Target, an EthD family reductase from Bacillus sp. EB106-08-02-XG196 (possibly one domain of it): MAKMVIMYEEPTDKEKFDQHYFDVHVPLGRKIPNIIKDSVHRVVDSQNTNLNFYLMTILEFENMEKLQEAFANPKQNK

Starting nanobody, numbered sequentially along the chain: QVQLVESGGGLVQAGGSLRLSCAASGRTSSIEAVGWFRQAPGKEREFVAAIILGAGMTYYADSVKGRFTISRDNAKNTVYLQMNSLKPEDTAVYYCAAQLWLTTVTDEDNYDYWGQGTQVTVSS

Predicted starting complex, target first:
């Protein structure tokens, strides 16, 4: 099992970011093949970093090979 | 918003090397992936290489695999394309591009910001 963690920095406009996430980002993420499961988490606090994270997305894949292939393979459009 | 500026292009003999730079400015911490594309005269723009910045994963078109290397510096504001064993077929305008929303990296339509391009000319 392999997981890709994607961190998004705190936006200047949280409401607009959240709207854009669902209208644009979710459809773009559906182009990624091989995803077993995904989850989205609101970041409550960032420690031990100088970055202020807002949102974290976790993508789960069967293994590291499937994870690596996923970002090189465009989803077939039917 | 993000701005990208390519540099390092030029004229080089076949078998030679060049290193392209993609300098990012603006909200650079929002960049999830950087890709390089190229367009030769009369041809469609094609994928060359990409790096997913968080994971450090790299991808290459088959035509450049083993000859080109994509990398970043530790400051995460500049991505490099090291081009070795250059061939006349590598002659093109090279573009760097950035994804703010990580997805498949080989499709040019998935990139949010683009540089102006830098010319690479490989003489025989």
């Amino acid at each position: 099992m392999a997981k890709m963690v994607i961190m998004y920095e705190e936006p200047t406009d949280k409401e607009k970011f959240d709207q854009h996430y669902f209208d644009v980002h979710v459809p773009l993420g559906r182009k990624i093949p091989n995803i077993i499961k995904d989850s989205v988490h609101r970041v409550v606090d960032s420690q031990n970093t100088n970055l202020n994270f807002y949102l974290m997305t976790i993508l789960e894949f069967e293994n590291m090979e499937k994870l690596q292939e996923a970002f090189a393979n465009p989803k077939q459009n039917k | 918003q993000v701005q990208l500026v390519e540099s390092g292009g030029g004229l080089v003999q076949a078998g030679g090397s060049l290193r392209l730079s993609c300098a990012a400015s603006g909200r650079t911490s929002s960049i999830e992936a950087v890709g390089w594309f190229r367009q030769a005269p009369g041809k469609e723009r094609e994928f060359v290489a990409a790096i997913i910045l968080g994971a450090g994963m790299t991808y290459y078109a088959d035509s450049v695999k083993g000859r080109f290397t994509i990398s970043r510096d530790n400051a995460k504001n500049t991505v490099y394309l090291q081009m070795n064993s250059l061939k006349p077929e590598d002659t093109a305008v090279y573009y760097c591009a950035a994804q703010l929303w990580l997805t498949t990296v080989t499709d040019e339509d998935n990139y949010d910001y683009w540089g102006q391009g830098t010319q690479v000319t490989v003489s025989s």

All structures and binding effects described here were computed rather than measured.

## Design 1: W101F

The binder's W101, in CDR3, packed against the target's Y8, F17, H20, Y21 and H25 and hydrogen-bonded to H20. When W101F was modeled, the complex was stabilized, and this became the running best. Phenylalanine kept the same packing partners without the hydrogen bond, suggesting that fit among these aromatic residues mattered more than the polar contact.

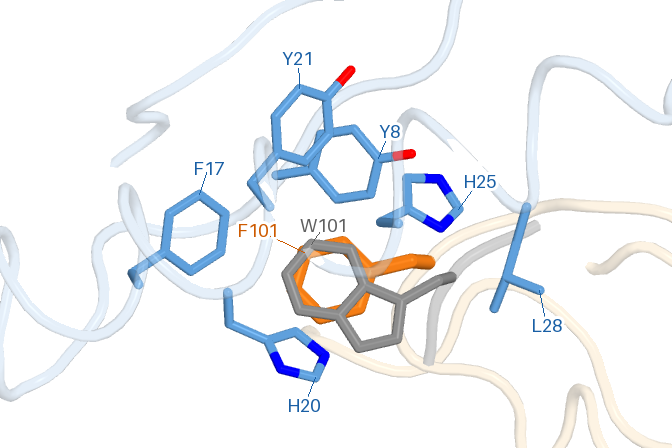
W101F beside the target's Y8, F17, H20, Y21 and H25, with the old side chain gray, the new one orange and target residues blue. In every panel, a dashed line is a polar contact in that particular model; some don't hold up in repeat predictions, and the text doesn't count them.

## Design 2: M57V and V105A

In CDR2, M57 lay against the target's M4, L67 and Q68, while V105 in CDR3 made a backbone-to-backbone hydrogen bond with the target's F71. Together, M57V and V105A were predicted to impair binding severely and were dropped. No reliable binding arrangement emerged. Both side chains shrank, which may have removed support, but their effects could not be separated.

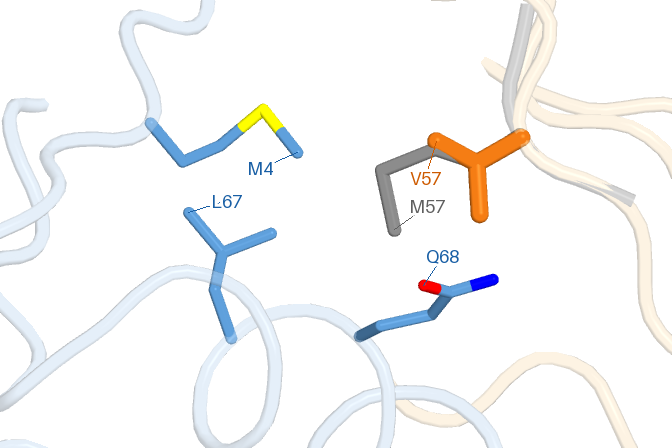
M57V, overlaid on the earlier pose, near the target's M4, L67 and Q68.

## Design 3: S30R

S30 in CDR1 only grazed the target's E9. With S30R, the modeled complex seemed just as tightly bound, so serine stayed. Arginine merely brushed E9 and F17, although the binder's R27 gained a hydrogen bond to the target's T12. The new positive charge apparently found no useful pairing with E9.

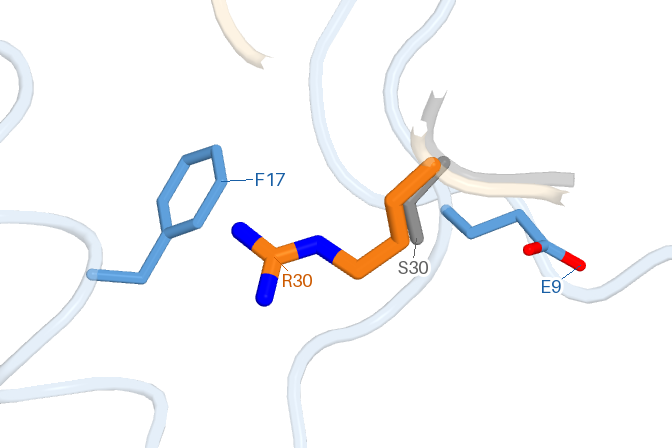
S30R near the target's E9 and F17.

## Design 4: Y59Q

Y59 in CDR2 hydrogen-bonded to the backbone of the target's Q68 and packed against Q68, F71 and A72. The Y59Q variant was predicted to perform far worse than the running best and was discarded. It could not be placed confidently on the target. Glutamine can form hydrogen bonds but probably could not replace the ring's broad packing surface.

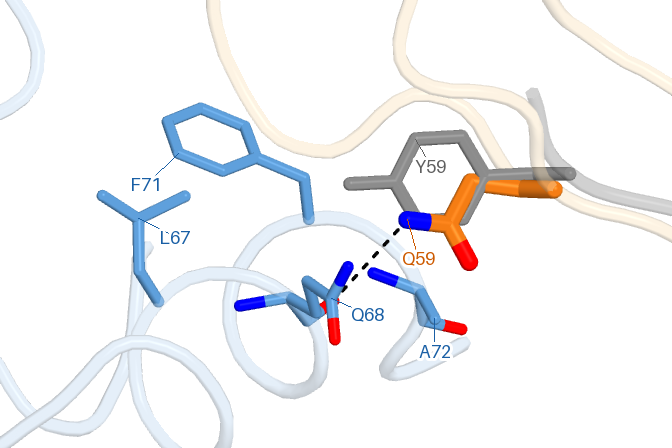
Y59Q with the target's L67, Q68, F71 and A72.

## Design 5: T106N

T106 in CDR3 rested against the target's A72. Compared with the running best, T106N was predicted to enhance affinity, and it was carried forward. Asparagine packed against A72, N73 and Q76 and hydrogen-bonded to N77 and the backbone of N73. The binder's D62 and D107 also gained contacts with the target's N77 and Q76, respectively. The amide's longer reach likely helped engage this polar stretch.

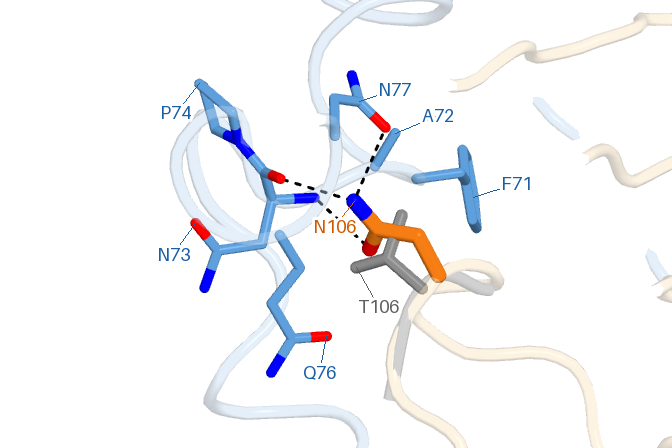
T106N beside the target's A72, N73, Q76 and N77.

## Design 6: L102K

L102 in CDR3 packed against the target's I6 and F71, and its backbone hydrogen-bonded to the target's H25. When L102K was modeled, the complex was greatly destabilized, and leucine was retained. The variant had no dependable pose, plausibly because burying a charge between hydrophobic side chains is costly.

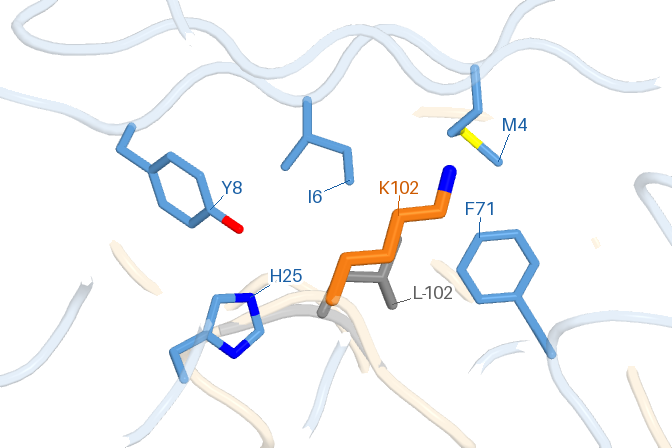
L102K, overlaid on the earlier pose, near the target's I6, H25 and F71.

## Design 7: L102Q

L102Q put an uncharged polar residue in place of the same leucine, against the target's I6 and F71. It impaired predicted binding and was set aside. Glutamine kept both the packing and the backbone bond to H25, so the likely cost was a polar amide in oily surroundings, a milder mismatch than lysine's charge.

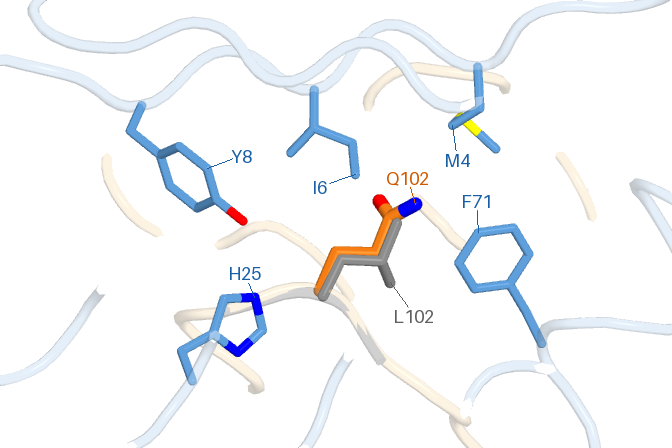
L102Q with the target's I6, H25 and F71.

## Design 8: Y59W

Y59W enlarged the ring that lay on the target's Q68, F71 and A72. The modeled complex seemed just as tightly bound, and tyrosine stayed. Tryptophan reproduced the packing and the hydrogen bond to the Q68 backbone. The binder's T58 gained a backbone bond to Q68, while its I52 and M57 lost packing on the target's F71 and M4, respectively. Either large aromatic appeared adequate here.

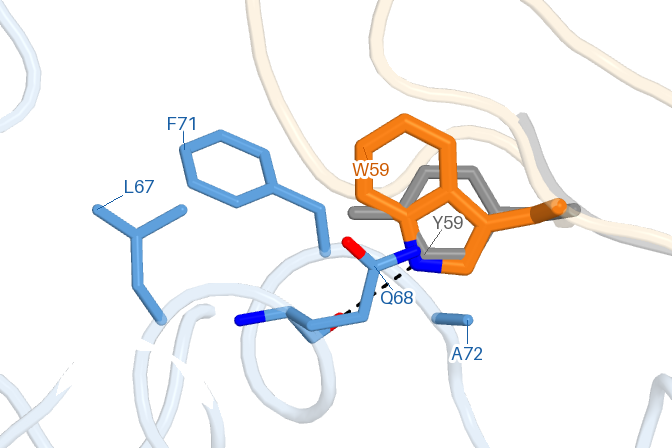
Y59W with the target's Q68, F71 and A72.

## Design 9: N106D

The binder's N106 touched the target's A72, N73 and Q76 and hydrogen-bonded to N77 and the N73 backbone. The N106D variant performed worse than the running best in the prediction and was not kept. Aspartate held on to A72 and N73 but lost Q76 and N77, and the contacts of the binder's D62 and D107 disappeared too. The site probably preferred a neutral amide, which can donate hydrogen bonds, to a carboxylate.

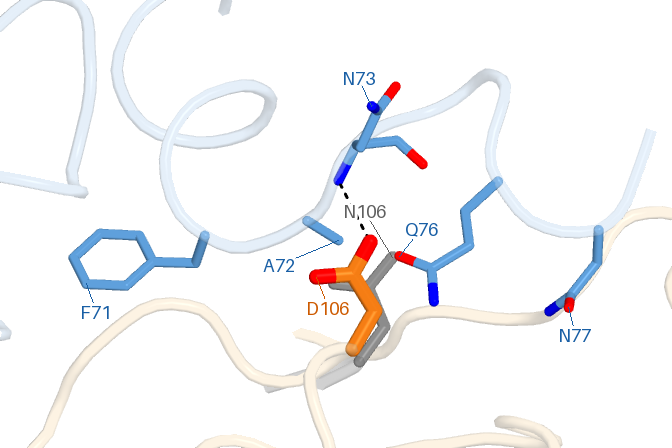
N106D beside the target's A72, N73, Q76 and N77.

## Design 10: L100K and F101Y

In CDR3, L100 made only glancing contact with the target's Y8, while F101 sat among its Y8, F17, H20, Y21 and H25. L100K with F101Y was predicted to reduce affinity, and neither was adopted. Lysine remained peripheral, tyrosine lost F17 and Y21, and the binder's L102 lost its backbone bond to H25. The added hydroxyl may have displaced the ring, though the lysine could also have contributed.

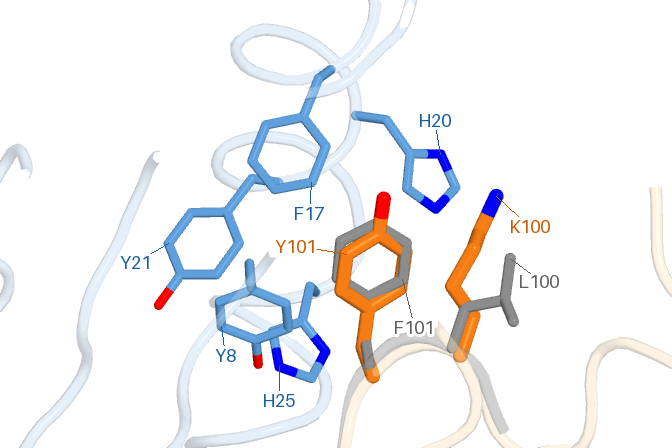
L100K and F101Y with the target's Y8, F17, H20, Y21 and H25.

## Design 11: S29Y

S29 in CDR1 hydrogen-bonded to the target's E9. When S29Y was modeled, the stability of the complex was essentially unaffected, so serine remained. Tyrosine exchanged that bond for packing on the target's E9 and L51, apparently an even trade.

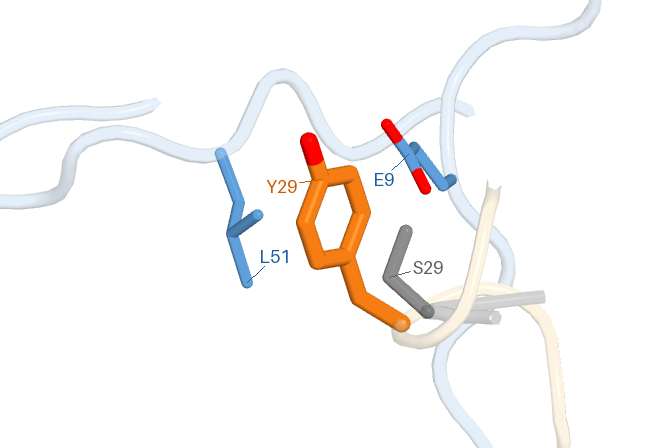
S29Y near the target's E9 and L51.

## Design 12: T104S

T104 in CDR3 packed against the target's F71. T104S hardly moved predicted binding and was not taken forward. Serine only skimmed the target's A70, F71 and N73, and the binder's L102 and D107 lost contacts with H25 and Q76, respectively. Threonine's extra methyl group had probably been contributing little.

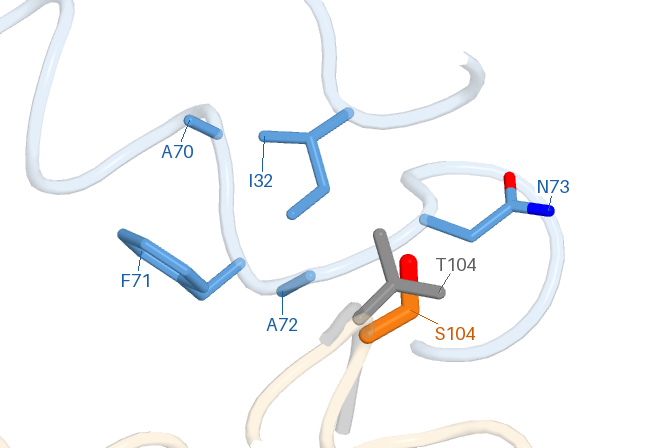
T104S near the target's A70, F71 and N73.

## Design 13: M57L and T104I

The binder's M57 contacted the target's M4, L67 and Q68, and its T104 contacted F71. With M57L and T104I, the modeled complex seemed more tightly bound, and the pair joined the running best. Leucine kept only Q68, whereas isoleucine reached the target's I32 and A72 as well as F71. The binder's N106 lost its packing on Q76. Fuller hydrophobic packing at 104 was a plausible explanation, but neither substitution was tested alone.

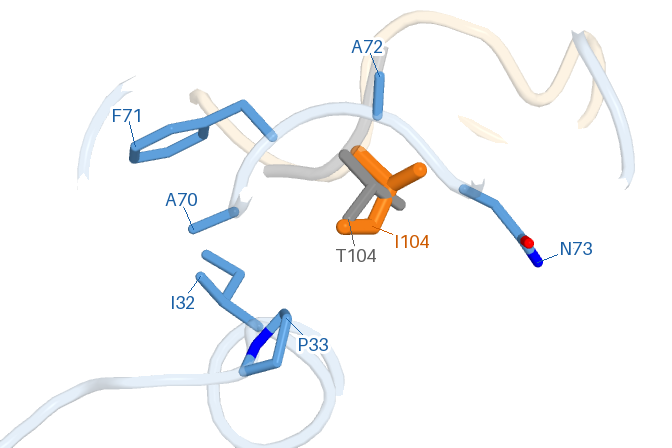
T104I with the target's I32, F71 and A72.

## Design 14: Y59G and N106D

The binder's Y59 covered the target's Q68, F71 and A72, and its N106 hydrogen-bonded to N73 and N77. The variant with Y59G and N106D was predicted to perform far worse than the running best and was dropped. No convincing pose was found. N106D alone had cost less in an earlier background, so losing the ring at 59 probably added to the damage.

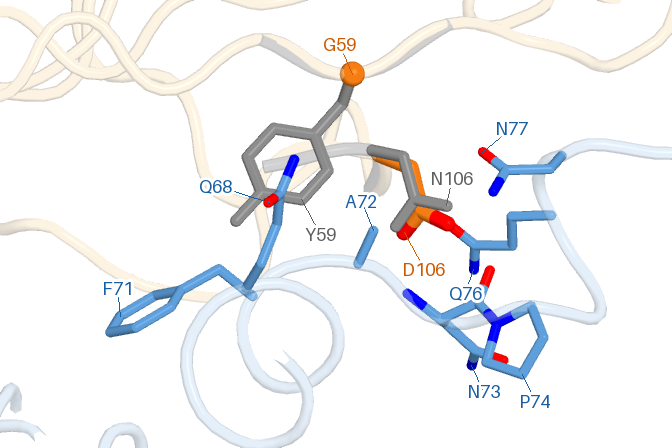
Y59G and N106D, overlaid on the earlier pose, near the target's Q68, F71, A72, N73 and N77.

## Design 15: T58D

T58 in CDR2 had only marginal contact with the target's Q68. Compared with the running best, T58D was predicted to preserve affinity, and threonine stayed. The new residue hydrogen-bonded to Q68 through its backbone, suggesting that the side chain itself mattered little.

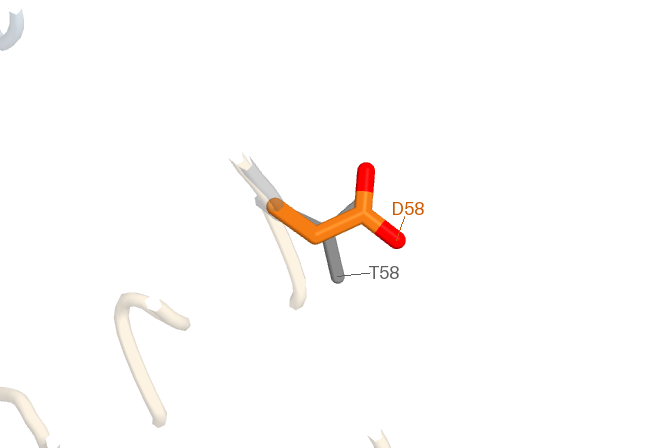
T58D, with no target residue close enough to be drawn.

## Design 16: S29Y and I104V

The binder's S29 hydrogen-bonded to the target's E9, and its I104 packed against I32, F71 and A72. When S29Y and I104V were modeled together, the complex was destabilized, and both were left behind. Tyrosine packed on E9, valine kept isoleucine's partners and added the target's K31, and the binder's E32 and T103 gained contacts. These contacts did not explain the decline. Because S29Y had been neutral earlier, the shorter side chain at 104 was the likelier cause.

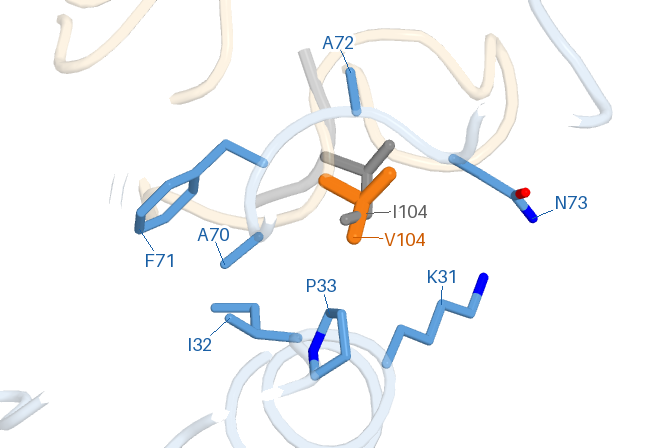
I104V with the target's K31, I32, F71 and A72.

## Design 17: T103L

In the running best, T103 in CDR3 lay at the edge of contact with the target's H25, L28, I32 and F71. T103L improved predicted binding and was carried forward. Leucine packed against H25 and L28 on the target's helix, probably filling space that the smaller, polar threonine had left open.

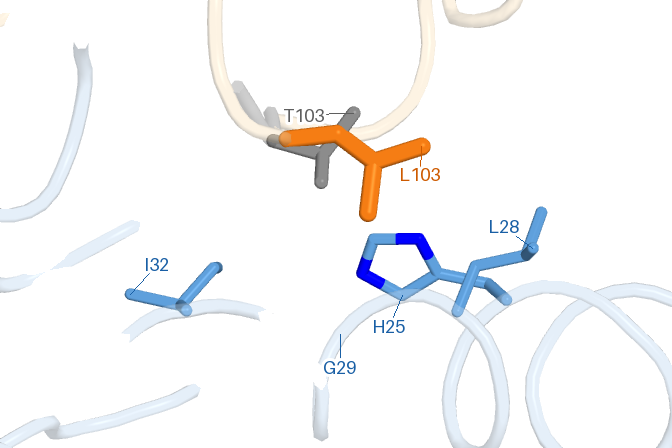
T103L with the target's H25, L28, G29 and I32.

## Design 18: I52Q

I52 in CDR2 packed against the target's M4 and F71. With I52Q, the modeled complex seemed more loosely bound, so isoleucine stayed. Glutamine scarcely reached either residue, and the binder's A55 lost M4, although its L57 gained the target's M64. A polar side chain likely suited this hydrophobic patch poorly.

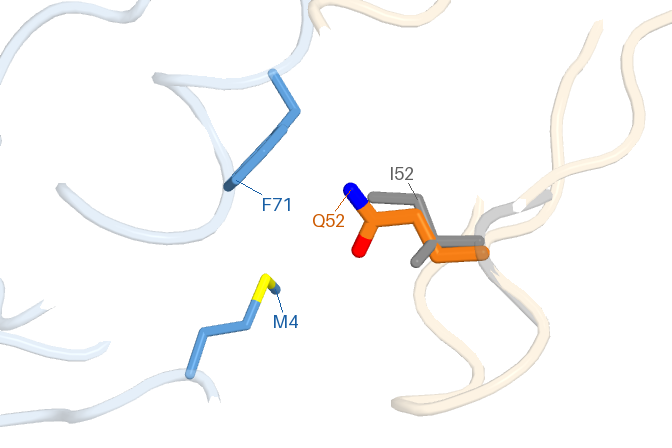
I52Q near the target's M4 and F71.

## Design 19: F101I

The binder's F101 was surrounded by the target's Y8, F17, H20, Y21 and H25. The F101I variant was predicted to perform far worse than the running best and was discarded. Isoleucine kept Y8, Y21 and H25 but lost F17 and H20. Hydrophobicity alone seemed insufficient in a site apparently shaped for a flat ring.

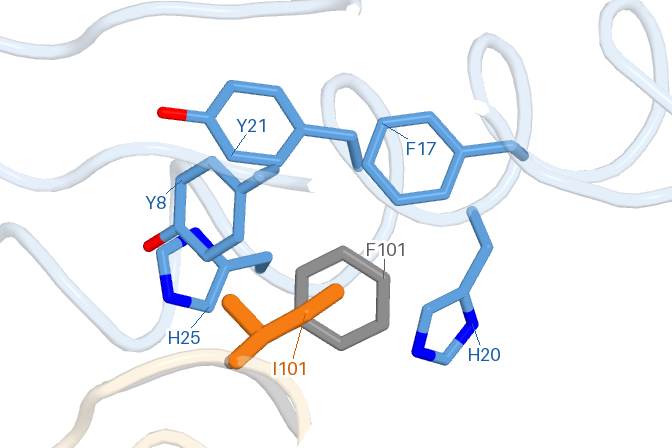
F101I among the target's Y8, F17, H20, Y21 and H25.

## What the predictions favor

The best design overall was design 17, carrying M57L, W101F, T103L, T104I and T106N. It was predicted to bind far better than the starting nanobody, with a confidently modeled interface.

Final sequence: QVQLVESGGGLVQAGGSLRLSCAASGRTSSIEAVGWFRQAPGKEREFVAAIILGAGLTYYADSVKGRFTISRDNAKNTVYLQMNSLKPEDTAVYYCAAQLFLLIVNDEDNYDYWGQGTQVTVSS

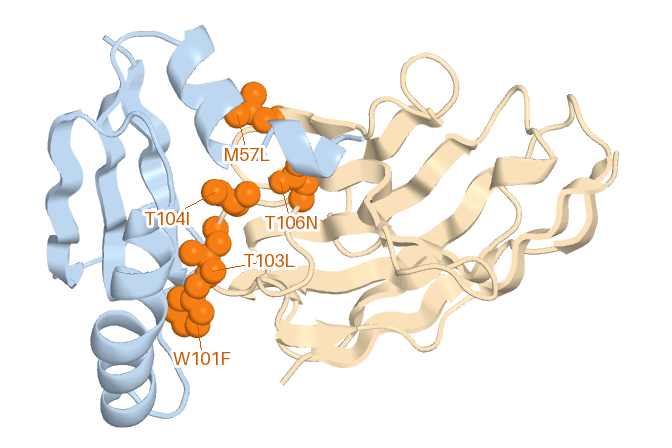
The final complex, with the target pale blue, the binder pale orange and side chains that differ from the start as orange spheres.

The predictions favor a binder that anchors CDR3 with phenylalanine at 101, among the target's Y8, F17, H20, Y21 and H25. Hydrophobic side chains follow it: leucine at 102 against the target's I6 and F71, leucine at 103 against H25 and L28, and probably isoleucine at 104 against I32, F71 and A72. The loop then turns to hydrogen bonding, with the backbone of 105 meeting the target's F71 and a neutral asparagine at 106 engaging N73 and N77.

In CDR2, the models favor hydrophobic isoleucine at 52, against the target's M4 and F71, and a large aromatic at 59, against Q68, F71 and A72. Binder positions 29, 30 and 58 tolerated the single substitutions tried without a predicted gain. The changes to avoid, on these predictions, are removing the ring at 59 or 101, putting polar side chains at 52 or 102 (above all lysine at 102), and placing a negative charge at 106.